Side-chain substitutions in a minibinder against an HTH iclR-type domain-containing protein

The target, an HTH iclR-type domain-containing protein from Methylophilaceae, is represented by this sequence: MLLECDHHEVQVRADFAYGQLDVLERATVPLEPAQPDPFQLDHSAVLMLSILELLHTEHEAGRAHVSLAVICKRLEIRMSTLQRLMTALSEQLLVDVSTQKERLVAALTASGEDISLALQAA

The starting minibinder has 92 residues: NPALSERRFRLRIGFFRLLAFLLRVAREPAEEDGDEPPDSSAVRYVQRRAARFARHILRVHGRRGLRRIIRALRREGLEEMAEIAEEVLEAN

The predicted pose of the binder on its target:
Amino acid sequence: MLLECDHHEVQVRADFAYGQLDVLERATVPLEPAQPDPFQLDHSAVLMLSILELLHTEHEAGRAHVSLAVICKRLEIRMSTLQRLMTALSEQLLVDVSTQKERLVAALTASGEDISLALQAA
Amino acid sequence: NPALSERRFRLRIGFFRLLAFLLRVAREPAEEDGDEPPDSSAVRYVQRRAARFARHILRVHGRRGLRRIIRALRREGLEEMAEIAEEVLEAN
């Protein structure tokens, strides 16, 4: 587990049924947006959520298409890794990958926009 | 408006379906990129996001709304998501 996040504190929540069980079994894993955790960012499931959140944030800022190169830089992953994750998300009908001006770009589908709004509600 | 309410309902089920898919990814070893063990941190992360979303549903739509979601999750075969949501209901 990634110990640099754990140097500050164990995050214990009063809400027993949710984060409490996870925290009690393991050292706290704060999923804060500010600092990527390299171990946390390596796992495909977490990275796919991060991609959806990134695309949603950019879409709200008026940038519906985001280059794969930018995504690689922000998530600190290789292009080969990103392309596999984008394929998985495209198979779930959540993203579209296309070429704009000779660059691969990603955008949320209508389903992806709806799902990403649900992500914000959490 | 029943049409809008039905659309919002389906979106919530769709979100839980995404989280169930991500749990499966988190629990399966990565074969092609090297053999990684299942990552319990990723599993906990996805489970926490599911619980947070269930709490949001409870806050906005009450116990009745969350029960309706739980029944739909079971109907769709999303048993772990239903269990997580039921734990939220029972804790509140």

The site is mostly helical and nonpolar. The binder's first helix lies against target residues including A45, M48, L49 and L94, while its second runs from target H43 and V46 toward A121 and A122. Binder R7 and R49 form salt bridges with target D114 and E53, respectively. Nothing here is measured; every structure and outcome is predicted. Each design is built on the current lead, initially the starting sequence.

The first design makes P29E in the first helix, where proline has no steady target contact. The variant is predicted to associate far more readily and becomes the current lead. Binder E29 hydrogen-bonds to the backbone and side chain of target S44, and in the shifted pose binder S41 hydrogen-bonds to target H43. Glutamate offers acceptors that proline lacks, probably anchoring this polar edge.

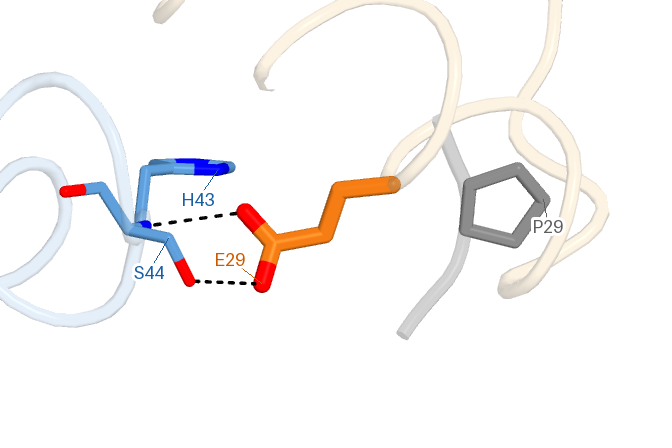
P29E beside target H43 and S44, with the old side chain gray, the new one orange and target residues blue. Each close-up shows one of several predicted models, with close polar atoms joined by dashes; the description keeps to bonds found in a majority of the models.

The next design combines L22T and R55K. Binder L22 rests against target A45, M48 and L49, while binder R55 makes no lasting contact. Grafting both onto the current lead greatly loosens its predicted grip. The pose moves, T22 misses target M48, and binder S41 loses its hydrogen bond. Threonine is probably too short and polar for this patch, although neither substitution is tested alone.

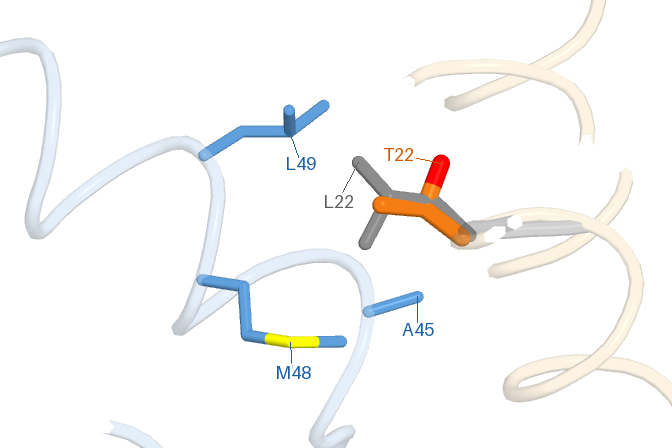
L22T with target A45, M48 and L49, the old binder overlaid on the new pose.

F53M replaces a ring that touches target A118, A121 and A122. Should it be adopted, the target is expected to be held more weakly. M53 retains only target A122, and binder F15 and H56 lose contacts as the pose shifts. Flexible methionine may brace this region less well.

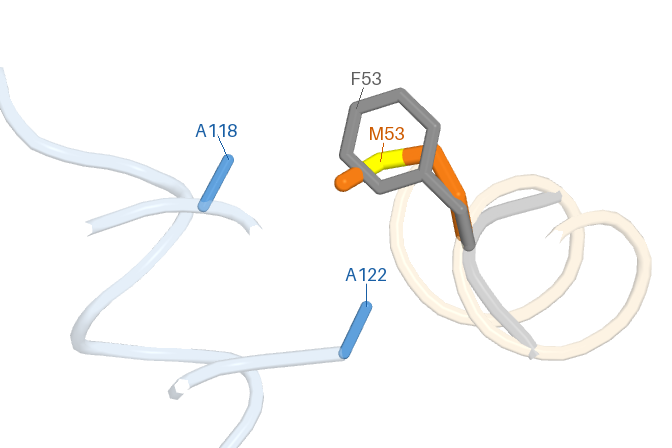
F53M with target A118 and A122, the old binder overlaid on the new pose.

F21M removes a ring lying against target M48 and Q92. The substitution is computed to reduce affinity. In the altered pose, M21 keeps target Q92 but loses M48, suggesting that the broad aromatic face covers the target's methionine better.

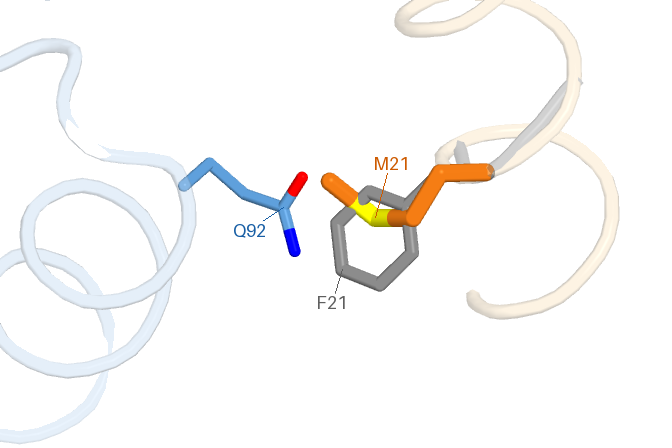
F21M with target Q92, the old binder overlaid on the new pose.

P2A changes a loop residue with no steady partner on the target. Here, predicted binding stays about where it was. Alanine finds no partner either, which probably explains the tie, although binder E29 no longer nestles against target S44.

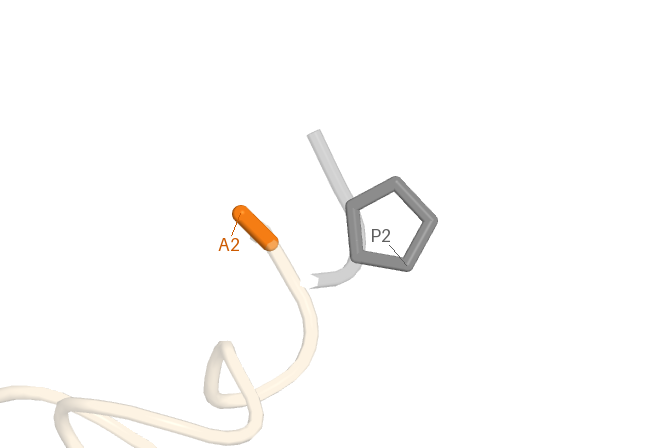
P2A, the old binder overlaid on the new pose, with no target residue close enough to draw.

L19K and H56W come together. Binder L19 has no persistent contact, whereas H56 touches target A121. Against the current lead, the predicted binding advantage lies heavily with the lead. The variant cannot be placed reliably on the target, so contacts offer no explanation, and neither the added charge nor the added bulk can be singled out.

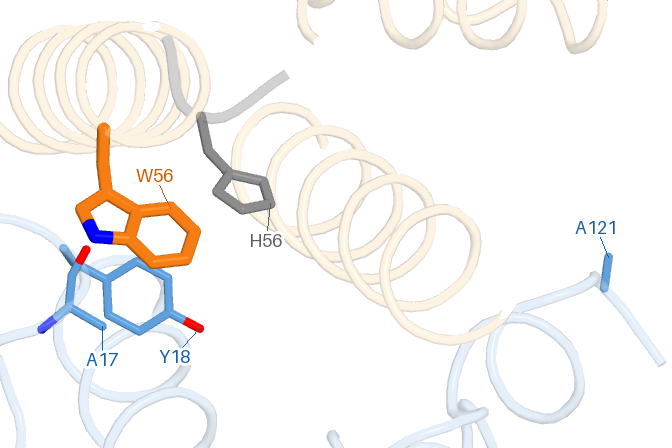
H56W with target A17, Y18 and A121.

F53E puts an acid in place of the ring on target A118, A121 and A122. This variant is predicted to associate far less readily. The glutamate only grazes target A118 and A122, the pose shifts, and binder F15 and L18 lose packing. Charge is probably costly against alanines, whose side chains cannot replace the water a carboxylate must shed.

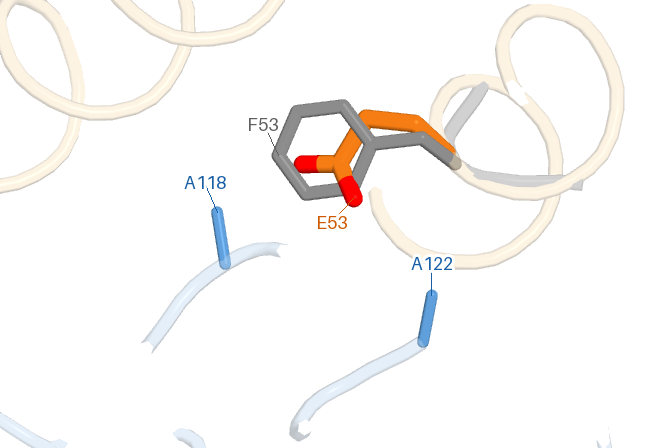
F53E with target A118 and A122, the old binder overlaid on the new pose.

G14P replaces a glycine that just brushes target I115. Introducing it loosens the modelled grip. Proline makes equally faint contact, and the shifted pose adds packing at binder L18, V25 and R49, so contacts do not explain the loss. Proline lacks a backbone hydrogen-bond donor and may distort the first helix.

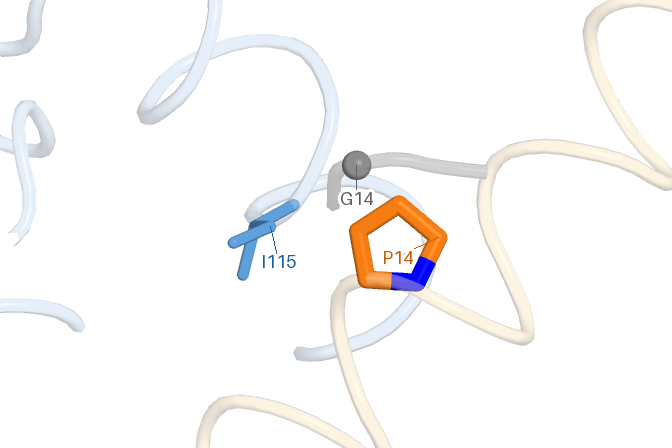
G14P beside target I115.

Another design pairs L11I with F15A. Binder L11 touches target D114, and F15 spans target I115, A118, L119 and A122. With both adopted, the target is expected to be held more tightly, and this design, retaining P29E, becomes the current lead. I11 still meets target D114, while A15 keeps only target L119. In the new pose, binder L19 and F53 also reach L119, F53 leaves target A121 and A122, and binder H56 gains A122. Removing a bulky ring may let the helices settle more favorably, but the credit belongs to the pair.

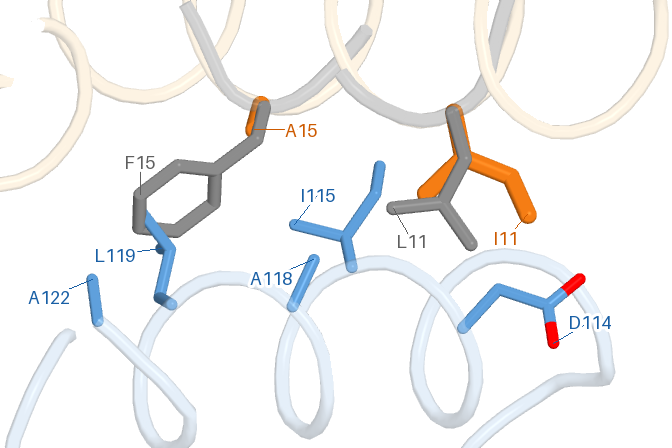
F15A and L11I with target D114, I115, A118, L119 and A122.

Y45T shortens a second-helix residue resting on target V46. It is computed to be roughly neutral for affinity. Threonine keeps that contact, so the ring seems dispensable.

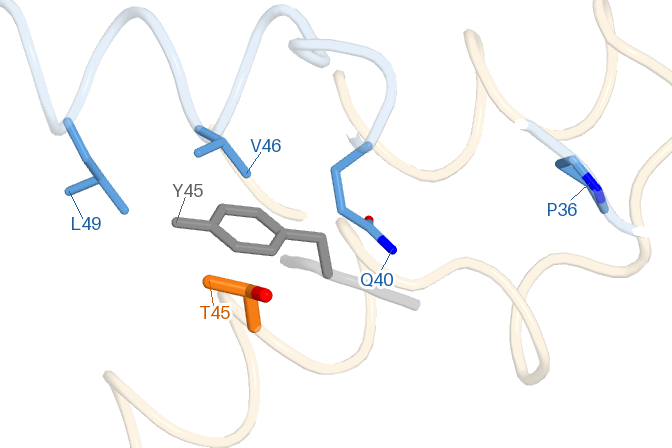
Y45T with target P36, Q40, V46 and L49.

F53L is combined with R75E. Binder F53 now lies on target A118 and L119, while R75, in the binder's third helix, has no stable target contact. For this pair, predicted binding hardly moves. L53 meets target A122 instead, and binder R49 gains a hydrogen bond to the backbone of target L119. Leucine may supply enough nonpolar bulk here, although methionine and glutamate were tried in a different lead.

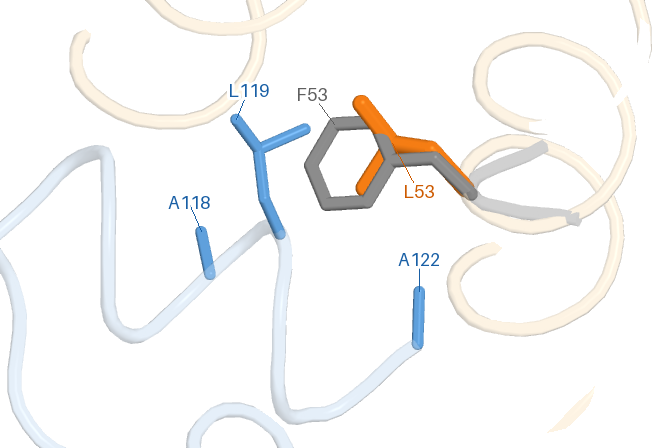
F53L with target A118, L119 and A122, the old binder overlaid on the new pose.

Y45E and R52K alter the tyrosine on target V46 and an arginine that touches target A122 and hydrogen-bonds to its backbone. In predicted binding, variant and current lead roughly tie. E45 still reaches target V46, K52 scarcely meets target A122, and binder L19 leaves target L119. The arginine's hydrogen bond appears to contribute little.

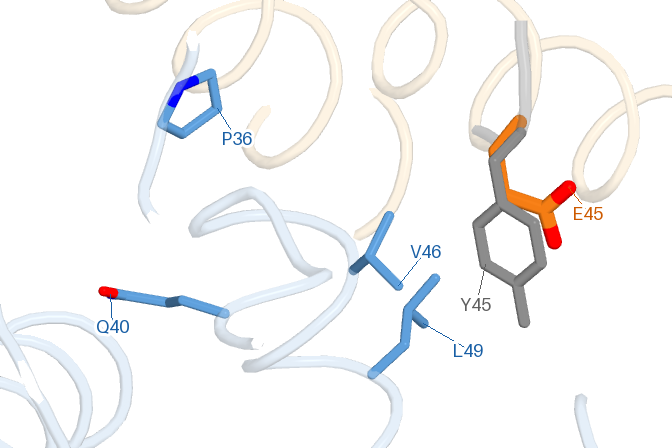
Y45E with target P36, Q40, V46 and L49.

H56M replaces the histidine lying against target A121 and A122. The variant is predicted to associate about as readily as the current lead. Methionine keeps only target A122, which apparently suffices at this edge of the site.

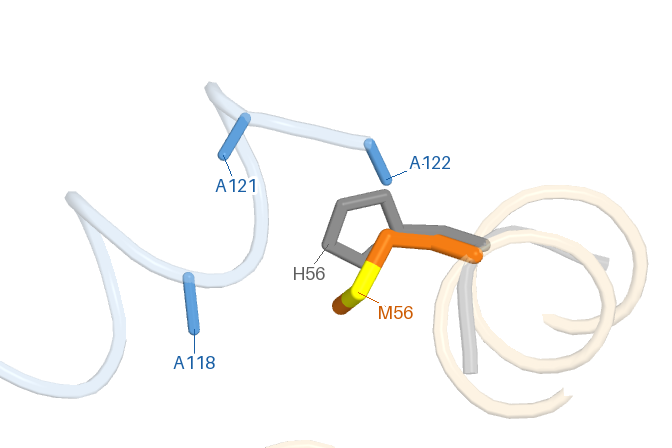
H56M with target A118, A121 and A122.

G14V and A42Y enlarge two small residues: G14 skims target I115, and A42 sits against target H43. Grafting them onto the current lead weakens its predicted hold. Yet V14 now presses on target I115, and Y42 contacts target D42, H43 and V46, hydrogen-bonding to the histidine. These gains do not explain the result; bulk at either position may force the accompanying shift in pose.

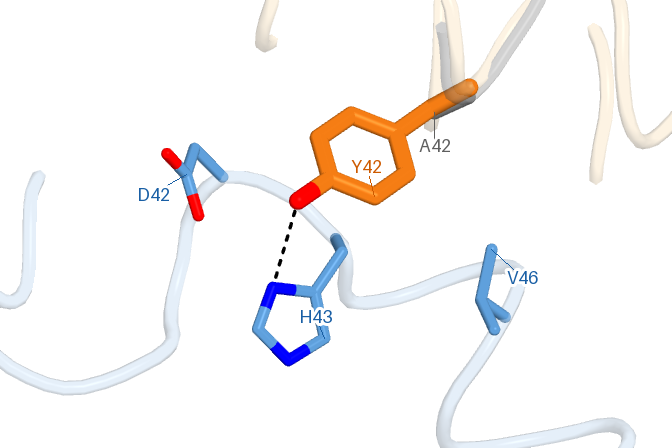
A42Y with target D42, H43 and V46, the old binder overlaid on the new pose.

V25L lengthens a side chain touching target M48. Should it be adopted, the target is expected to be held about equally tightly. Leucine adds target S44, and binder Y45 reaches target F39. There seems to be room for the extra carbon, but little reward.

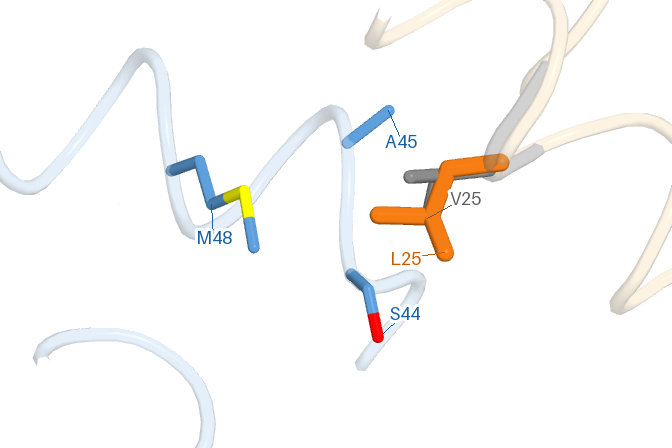
V25L with target S44, A45 and M48.

R52K and H56M together change the arginine bonded to target A122 and the histidine on target A121 and A122. The pair is computed to be essentially affinity-neutral. Lysine preserves both the packing and the backbone hydrogen bond this time, and methionine touches target A122, so this end probably remains adequately covered.

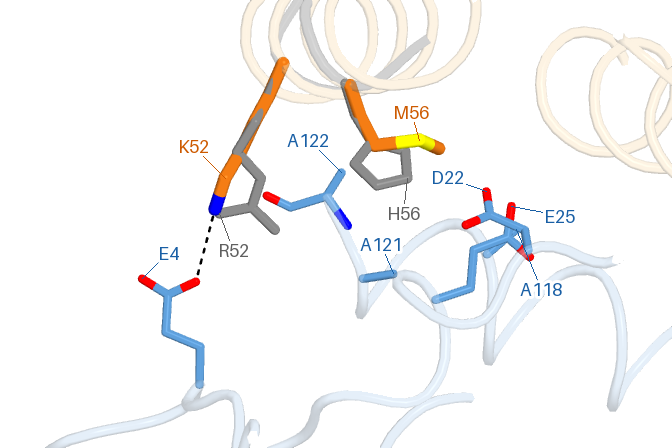
H56M and R52K with target residues including A118, A121 and A122, the old binder overlaid on the new pose.

Y45F with R52K revisits the residues on target V46 and A122, respectively. When it comes to predicted binding, little changes. F45 adds target L49, and binder R49 hydrogen-bonds to the backbone of target L119, but K52 only brushes target A122 and binder L19 loses L119. The gains and losses may be small or may cancel.

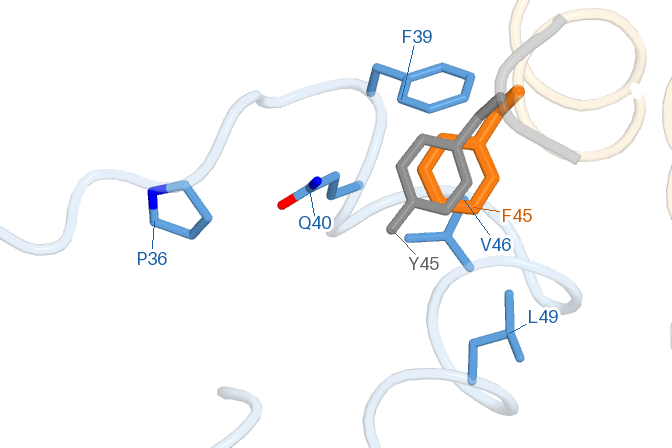
Y45F with target P36, F39, Q40, V46 and L49.

The best design overall carries P29E, L11I and F15A. Its interface is modelled with confidence, and it is predicted to bind far better than the start.

Its sequence is: NPALSERRFRIRIGAFRLLAFLLRVAREEAEEDGDEPPDSSAVRYVQRRAARFARHILRVHGRRGLRRIIRALRREGLEEMAEIAEEVLEAN

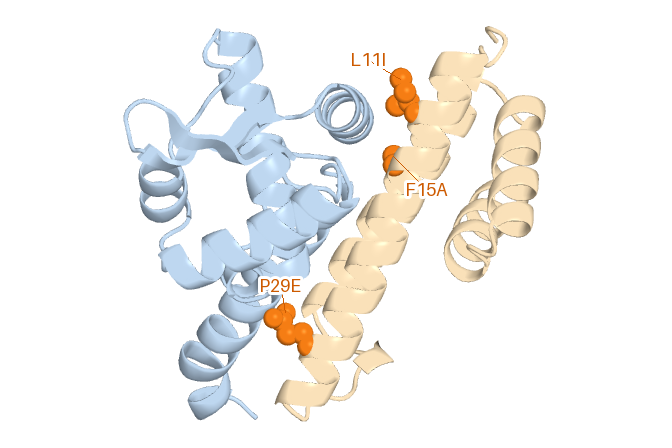
The whole final complex, with the target pale blue, the binder pale orange and the side chains changed by L11I, F15A and P29E as orange spheres.

Against this target, the predictions favor a nonpolar binder face with polar anchors at its edges. They favor glutamate at binder position 29 for target S44, phenylalanine at 21 for target M48 and Q92, and probably leucine at 22 for target A45, M48 and L49. Binder position 53 suits a substantial hydrophobic side chain facing the target's C-terminal end: phenylalanine, or leucine in the later lead. Isoleucine at 11 and alanine at 15 are favored as a pair. The salt bridges from binder R7 and R49 persist but are untested, while binder positions 25, 45, 52 and 56 tolerate some variety.

The predictions disfavor an acid at binder position 53, methionine at 21 or 53, proline at 14, and the pairs L22T with R55K, L19K with H56W, and G14V with A42Y. How the helices sit together on the target appears to matter more than how much any one side chain touches.